The target was tRNA-dihydrouridine synthase A from Pasteurellaceae.

Target sequence, possibly a single domain: MHKTMQQKAAEAHNMCKLKGDSMLDNSDRQIAFEALYDSEGQALQAVEFFTEKAKSVETEACVIQHSISQVEDGFLMQMQIEFSCQAEVILFQMAIR

Starting antibody Fv, numbered sequentially along each chain: VH: QVQLQESGPGLVKPSETLSLTCTVSGFSIFLNPWHWVRQAPGKGLEWLGVISPTGSTRYNTPFTSRLTISVDTSKNQFSLKLSSVTAADTAVYYCARRQQLTLGHWGQGTLVTVSS VL: EIVLTQSPDFQSVTPKEKVTITCRASQSVSNKLHWYQQKPDQSPKLLIKHASTLESGIPSRFSGSGSGTDFTLTINSLEAEDAATYYCQQSKSLRLTFGQGTKLEIK

This is the structural model for those sequences.
């Protein structure tokens, strides 16, 4: 039986709450991603979008790092977000859909 | 963890359209660019194109008129269509995720043979 | 288009020897040059990223060096499992290109 992303998120979130956000589970609390945009403005809008989505699912303040760099074919946006709990990574991925 | 799996017909007739799908699990397709790369038998790797989270695409120049890459976010899949195929399009086709400017996650590859 | 030219195309090498493979770019790619290993009937595997950074899980006998247009992959003390084809790839442009490949055989 396949678990849905929702079922996985609920299970992980409950485990994190029971452990009080134990830092022992830190390997799965981070997500890193990137995209190419035609303009710096579009890249900045994307950073704002993902930042708002990350904040919408955080139970404690997440750590957000980003960069926007000019490359030959446009502007490369890179983000890394560290949540307090693994469940929040899954909720973030669901929220951006 | 992140897994990619190509699927589609292994045999395509000349002049028809080659159609493949890459199913992504363990990571949201909406977050990163996704690539198609192919390899003709006994030959090197040939980059075909990329689709970004915004839906924009970039194709290798020889394929601009024949290649379409698309995404289905509801299924967490992205697809390749290559029209008007010939025997020269016989290859193993790979899907891959770009992260930190590299292709660190690849599908296992699927052989597509173009033959009458 | 950024053309990557590898040398040699093919090399037969005795186990435990040192192997050097080069990749030359037609224009500067800064440190945006990466190395992949591909064994028969397998997908490519990332070895080295950004010219010299070893990917997690890759044996330390692999190393990379160079910047700009001239890059080198080095394998110290070859092992039988290193028989494969090696590709360089640039990401200076999102229109990626690969070198033509270097096939290594182990005697």
């Amino acid at each position: 039986m396949h678990k849905t992303m929702q079922q996985k998120a609920a299970e992980a979130h409950n485990m994190c709450k029971l452990k009080g956000d134990s830092m022992l589970d830190n390997s799965d609390r981070q997500i890193a991603f990137e995209a190419l945009y035609d303009s710096e403005g579009q890249a900045l809008q994307a950073v704002e979008f993902f930042t708002e989505k990350a904040k919408s699912v955080e139970t404690e303040a997440c750590v957000i790092q980003h960069s926007i760099s000019q490359v030959e074919d446009g502007f490369l946006m890179q983000m890394q977000i560290e949540f307090s709990c693994q469940a929040e990574v899954i909720l973030f991925q669901m929220a951006i859909r | 963890q992140v897994q990619l799996q190509e699927s589609g017909p292994g045999l395509v007739k000349p002049s028809e359209t080659l159609s493949l799908t890459c199913t992504v699990s363990g990571f949201s397709i909406f977050l990163n660019p996704w690539h198609w790369v192919r390899q003709a038998p006994g030959k090197g790797l040939e980059w075909l194109g990329v689709i970004s989270p915004t839906g924009s695409t970039r194709y290798n120049t020889p394929f601009t008129s024949r290649l379409t890459i698309s995404v289905d976010t509801s299924k967490n899949q992205f697809s390749l269509k290559l029209s008007s195929v010939t025997a020269a399009d016989t290859a193993v086709y790979y899907c891959a995720r770009r992260q930190q400017l590299t292709l660190g996650h690849w599908g296992q590859g699927t052989l597509v043979t173009v033959s009458s | 288009e950024i053309v990557l030219t590898q040398s040699p195309d093919f090399q037969s090498v005795t186990p435990k020897e040192k192997v050097t493979i080069t990749c030359r770019a037609s224009q500067s790619v800064s440190n945006k040059l990466h190395w992949y290993q591909q064994k028969p009937d397998q997908s490519p595997k990332l070895l080295i990223k950004h010219a010299s950074t070893l990917e997690s899980g890759i044996p330390s006998r692999f190393s990379g060096s160079g910047s700009g247009t001239d890059f080198t992959l080095t394998i110290n003390s070859l092992e039988a499992e290193d028989a494969a084809t090696y590709y360089c790839q640039q990401s200076k442009s999102l229109r990626l290109t690969f070198g033509q490949g270097t096939k290594l055989e182990i005697k």

Every structure and binding outcome described here was computed rather than measured.

## Trial 1

Heavy-chain L31I+R98S with light-chain L96W weakened predicted binding relative to the starting design, which remained the current lead. Heavy-chain L31 had nestled among target I31, F33, F50, F92, Q93 and I96, and heavy-chain R98 had formed a salt bridge with target E34. Light-chain L96 had made no steady contact. The variant could not be placed reliably on the target, and the edits' effects could not be separated.

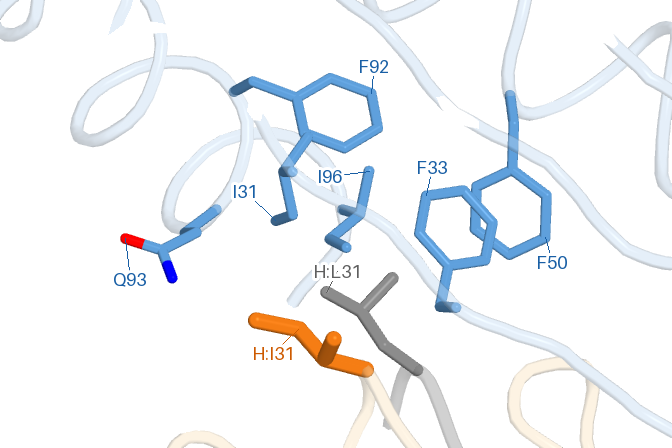
Heavy-chain L31I is shown with the old side chain gray, the new one orange, and target I31, F33, F50, F92, Q93 and I96 blue. Throughout, dashed lines are the polar contacts of just the one model drawn; the text goes by what most predictions agree on, which may be fewer bonds.

## Trial 2

The set of heavy-chain F27M+S52G and light-chain S93R underperformed the current lead in the predictions. No dependable complex emerged. Heavy-chain F27 had rested against target I31, whereas the two serines had made little or no contact, so losing the aromatic ring was one possible cause.

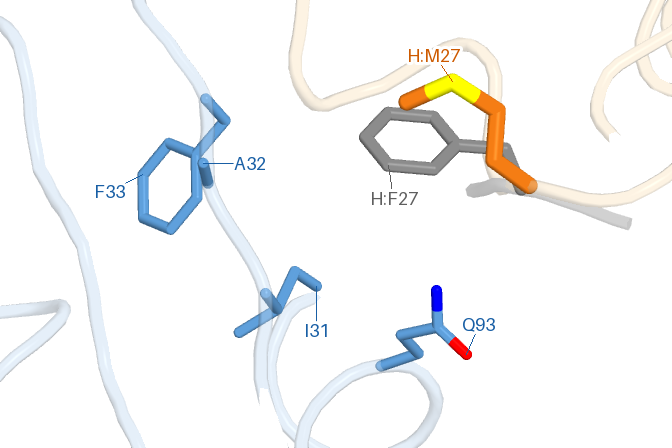
Heavy-chain F27M is shown with target I31, A32, F33 and Q93.

## Trial 3

Heavy-chain N32D+T54A+L101V seemed unfavorable to modelled binding. Heavy-chain N32 had touched target F33 and hydrogen-bonded to the backbone of target E34, while heavy-chain T54 and L101 had met target Y37 and L76, respectively. The new arrangement was uncertain, but a negative charge near target E34 and two shortened side chains could each have hurt.

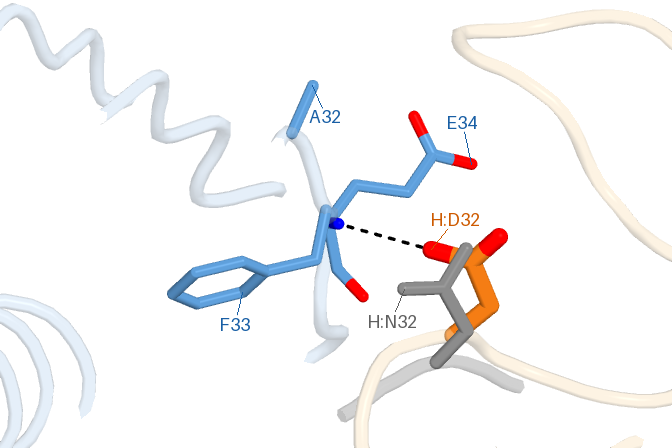
Heavy-chain N32D appears beside target A32, F33 and E34.

## Trial 4

With heavy-chain L31G, predicted binding deteriorated. Glycine removed the side chain that had occupied the largely hydrophobic patch around target F33, F50 and I96. No convincing binding mode remained, suggesting that the leucine served as an anchor.

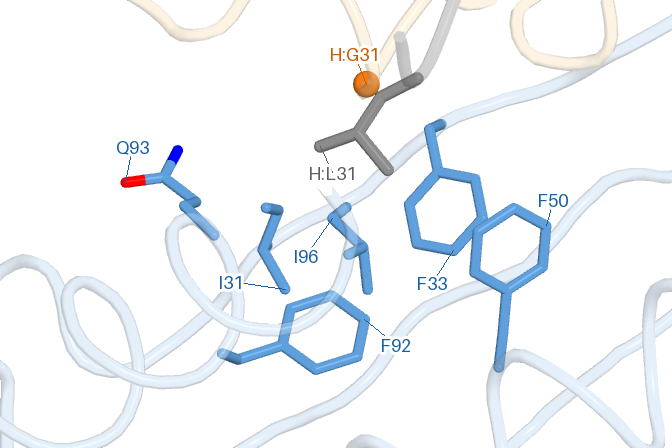
Heavy-chain L31G appears among target I31, F33, F50, F92, Q93 and I96.

## Trial 5

Light-chain S93T roughly matched the current lead in computed binding and was not adopted. Both small hydroxyl-bearing side chains only grazed target E72 and D73, which probably explained the similar result.

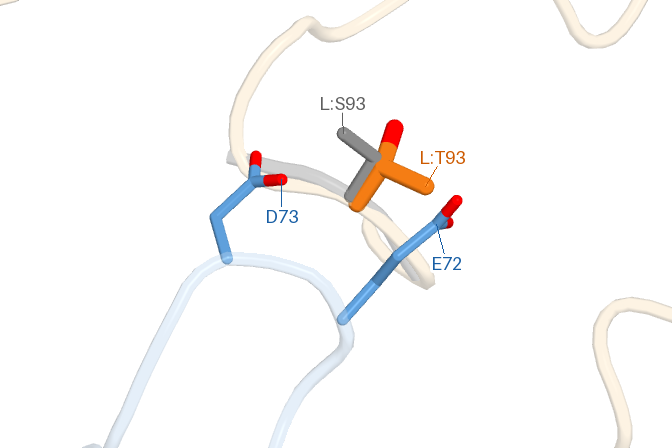
Light-chain S93T is shown beside target E72 and D73.

## Trial 6

Heavy-chain F27Y+R98K with light-chain L94Y appeared detrimental to predicted binding. The heavy-chain edits, though conservative, altered the partners of target I31 and E34. Light-chain L94 had lain against target L36 and D73, its backbone hydrogen-bonded to the latter. Tyrosine may have crowded that site, but no trustworthy structure showed which edit mattered.

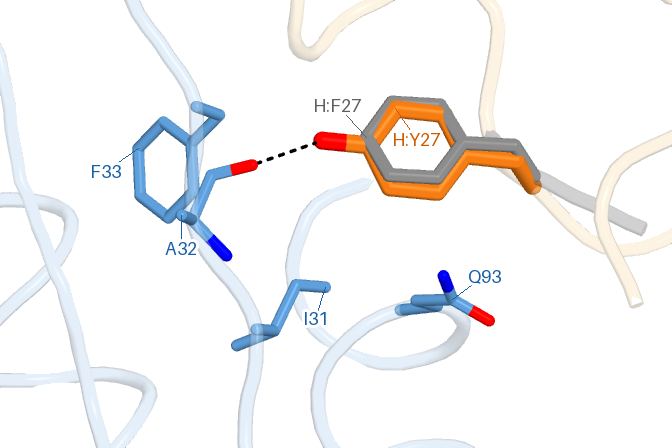
Heavy-chain F27Y is drawn with target I31, A32, F33 and Q93.

## Trial 7

After heavy-chain R97L, modelled binding declined. The arginine had made no steady target contact, and the variant's placement was unresolved, so contacts did not explain the loss.

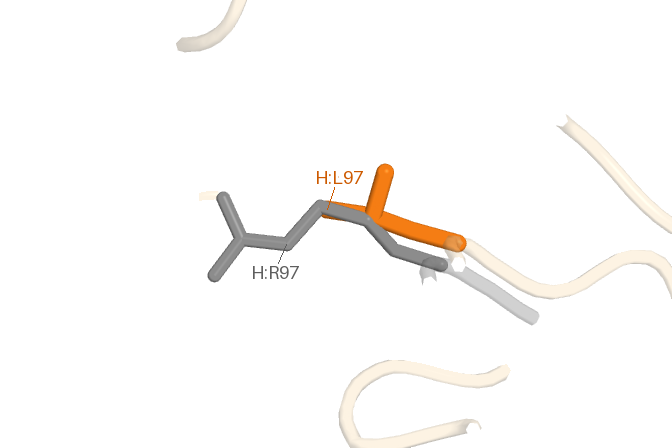
Heavy-chain R97L is shown with no target residue close enough to draw.

## Trial 8

Heavy-chain L31I, tested alone, fell short of the current lead in predicted binding. It yielded no reliable complex. Isoleucine shares leucine's size and hydrophobicity but branches closer to the backbone, so the patch around target F33 and F50 apparently required a particular shape.

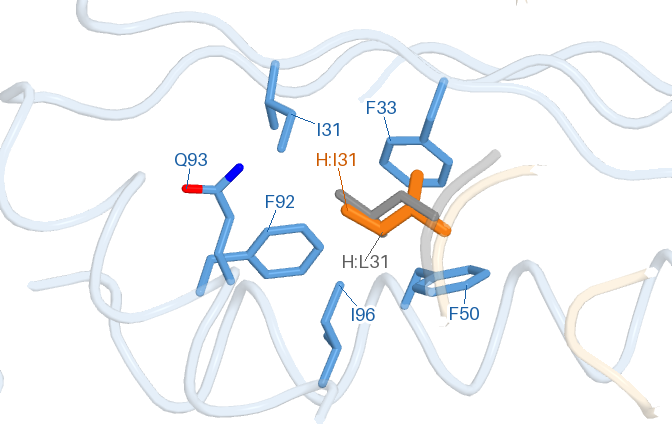
Heavy-chain L31I is drawn among target I31, F33, F50, F92, Q93 and I96.

## Trial 9

Heavy-chain P33Y with light-chain K92N+S93H seemed to impair computed binding. Heavy-chain P33 had pressed against target E34, while the light-chain residues had merely brushed the acidic loop bearing target E72. Tyrosine may have been too bulky, although the combined edits and an uncertain structure left this open.

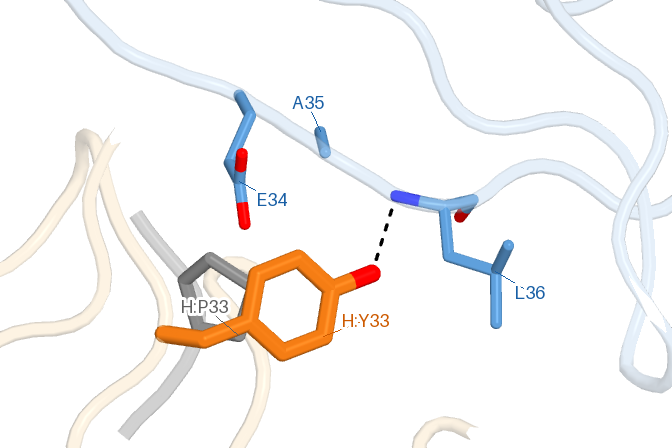
Heavy-chain P33Y appears with target E34, A35 and L36.

## Trial 10

With light-chain S93R, predicted binding persisted essentially unchanged. Arginine reached target E72 and formed a salt bridge where serine had scarcely made contact. The cost of desolvating the charges and ordering a flexible side chain may have offset the attraction. The starting design remained the current lead.

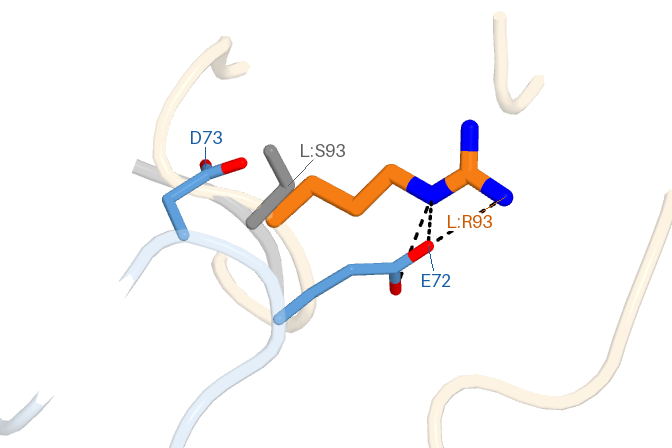
Light-chain S93R is drawn beside target E72 and D73.

## Trial 11

Heavy-chain F30I+R97L+R98Q outperformed the current lead in the predictions, and all three edits were carried forward. Heavy-chain I30 kept phenylalanine's contact with target I96, heavy-chain L97 still had no steady partner, and heavy-chain Q98 replaced the salt bridge to target E34 with a hydrogen bond. Elsewhere, heavy-chain Q99 lost its hydrogen bond to the backbone of target A32, and light-chain L94 lost its hold on target D73.

These contacts did not explain the gain, and no single edit could be credited. Because heavy-chain R97L had been unfavorable alone, its companions presumably outweighed or altered its effect.

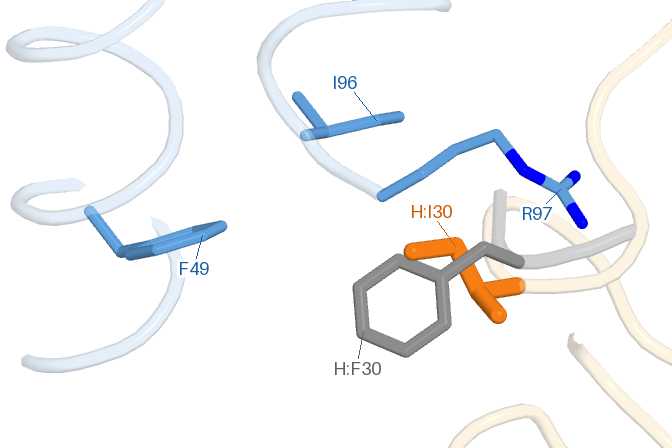
Heavy-chain F30I is shown with target F49, I96 and R97.

## Trial 12

Heavy-chain I30L seemed favorable to modelled binding and entered the current lead. Leucine retained the contact with target I96 and also leaned against target R97. Moving the branch farther from the backbone probably let the side chain cover more of this helix end.

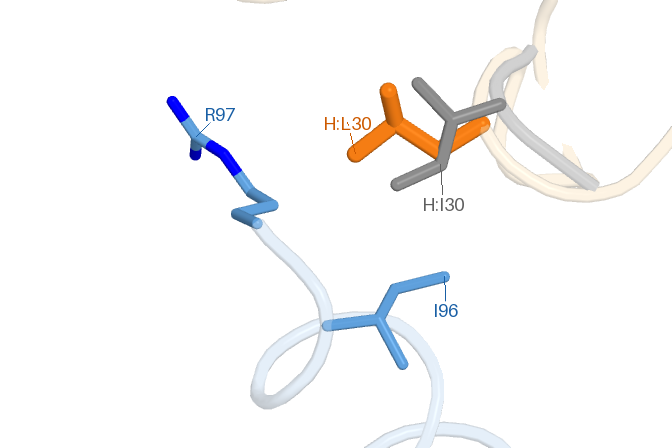
Heavy-chain I30L appears beside target I96 and R97.

## Trial 13

With heavy-chain P33G, predicted binding improved, and the edit was kept. Proline had only rested against target E34, whereas glycine formed a backbone-to-backbone hydrogen bond with it. Proline lacks an amide hydrogen, so glycine plausibly supplied both a donor and the flexibility to meet the target strand. Target D38 also gained a hydrogen bond from heavy-chain S56 and a salt bridge from heavy-chain R58, and heavy-chain L31 regained contact with target F92.

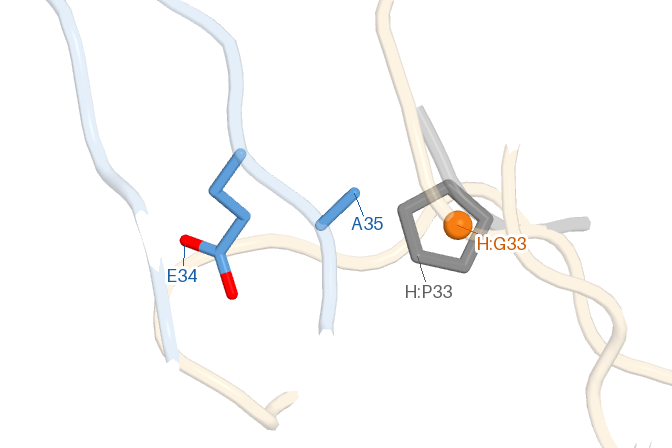
Heavy-chain P33G is drawn with target E34 and A35.

## Trial 14

Heavy-chain L30T underperformed the current lead in computed binding and was dropped. Threonine only skimmed target F50 and I96, giving up leucine's packing against target I96 and R97. It was probably too short and polar, and a new contact between heavy-chain R58 and target L36 did not compensate.

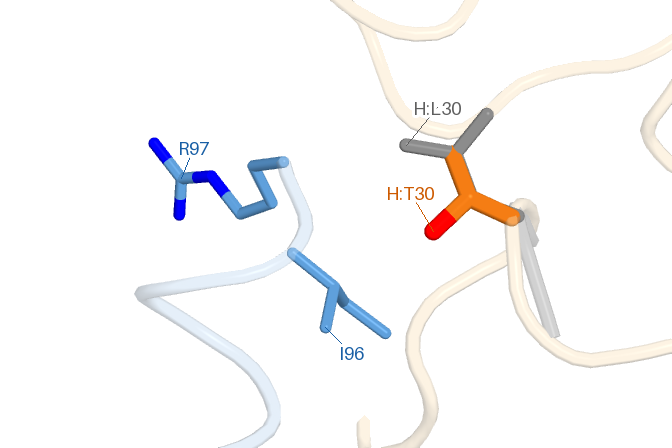
Heavy-chain L30T is shown beside target I96 and R97.

## Trial 15

Heavy-chain T57A seemed largely inconsequential for predicted binding and was not retained. Neither residue steadily touched the target, although both neighbors in the loop engaged target D38.

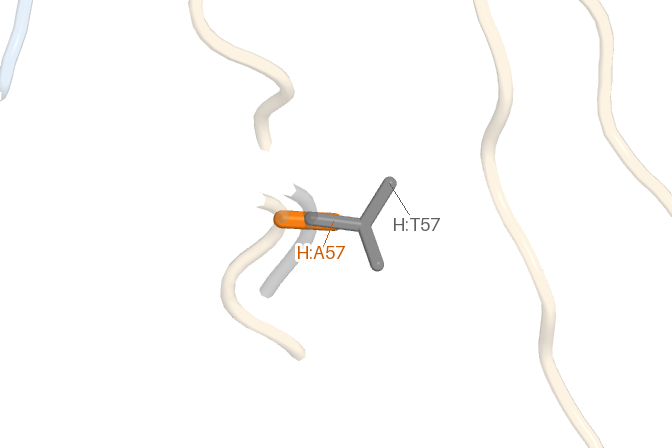
Heavy-chain T57A appears with no target residue near enough to draw.

## Trial 16

With light-chain L94R, modelled binding deteriorated, and the current lead stood. Leucine had fitted against target L36, V71 and D73. Arginine added a salt bridge to target D38 and a hydrogen bond to the backbone of target L36, but no longer met target V71. Heavy-chain R58 also lost its hydrogen bond to the backbone of target D73. The new polar contacts apparently did not repay these losses.

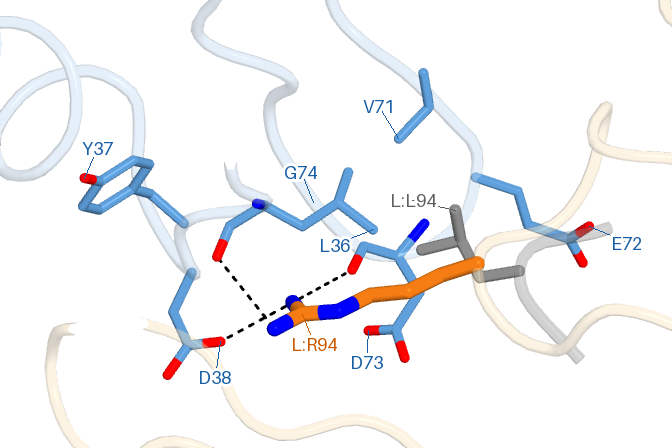
Light-chain L94R is drawn with target residues including L36, D38, V71 and D73.

## Trial 17

Heavy-chain L31I, now in the edited background, trailed the current lead in predicted binding and was discarded. Isoleucine still touched target F33, F50 and I96 but missed target I31, F92 and Q93, supporting the inference that leucine's shape suited this patch.

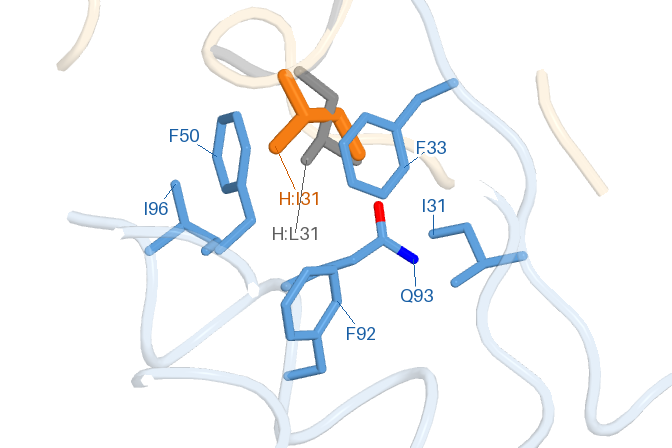
Heavy-chain L31I is shown among target I31, F33, F50, F92, Q93 and I96.

## The resulting design

The best design carried heavy-chain F30L+P33G+R97L+R98Q and an unchanged light chain. It was predicted to bind far better than the starting design, with a confidently modelled interface.

Final sequence: VH: QVQLQESGPGLVKPSETLSLTCTVSGFSILLNGWHWVRQAPGKGLEWLGVISPTGSTRYNTPFTSRLTISVDTSKNQFSLKLSSVTAADTAVYYCALQQQLTLGHWGQGTLVTVSS VL: EIVLTQSPDFQSVTPKEKVTITCRASQSVSNKLHWYQQKPDQSPKLLIKHASTLESGIPSRFSGSGSGTDFTLTINSLEAEDAATYYCQQSKSLRLTFGQGTKLEIK

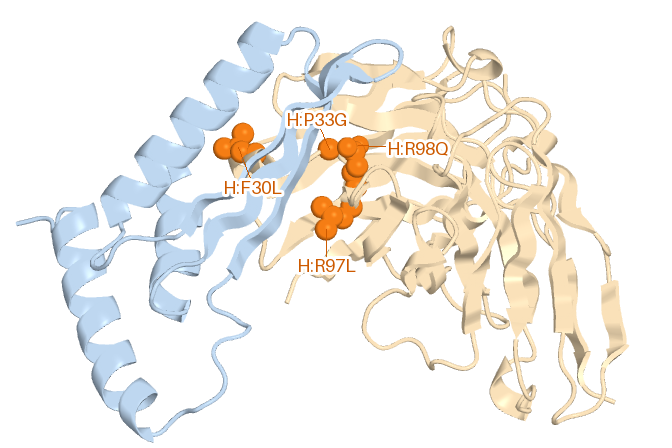
The whole complex is shown with the target pale blue, the binder pale orange, and side chains that differ from the start as orange spheres.

On the target's hydrophobic patch, the predictions favored leucine at heavy-chain position 31, spanning strand and helix residues, and at heavy-chain position 30, against target I96 and R97. Heavy-chain F27 added aromatic packing nearby. Along the target strand, they favored heavy-chain G33 for backbone pairing with target E34, which also formed hydrogen bonds with heavy-chain N32 and Q98 and the backbones of heavy-chain Q100 and L101. Heavy-chain L97 and Q98 were supported only as part of a combination. Near the target's acidic loops, hydrophobic light-chain L94 covered target L36 and V71, while heavy-chain S56 and R58 and light-chain R95 supplied polar partners for target D38 and D73.

The predictions disfavored glycine or isoleucine at heavy-chain position 31, side chains branched near the backbone at heavy-chain position 30, and arginine at light-chain position 94. Extra salt bridges from light-chain positions 93 and 94 brought no predicted benefit. Overall, the predictions favored closely fitted hydrophobic side chains beside a backbone free to hydrogen-bond with the target strand.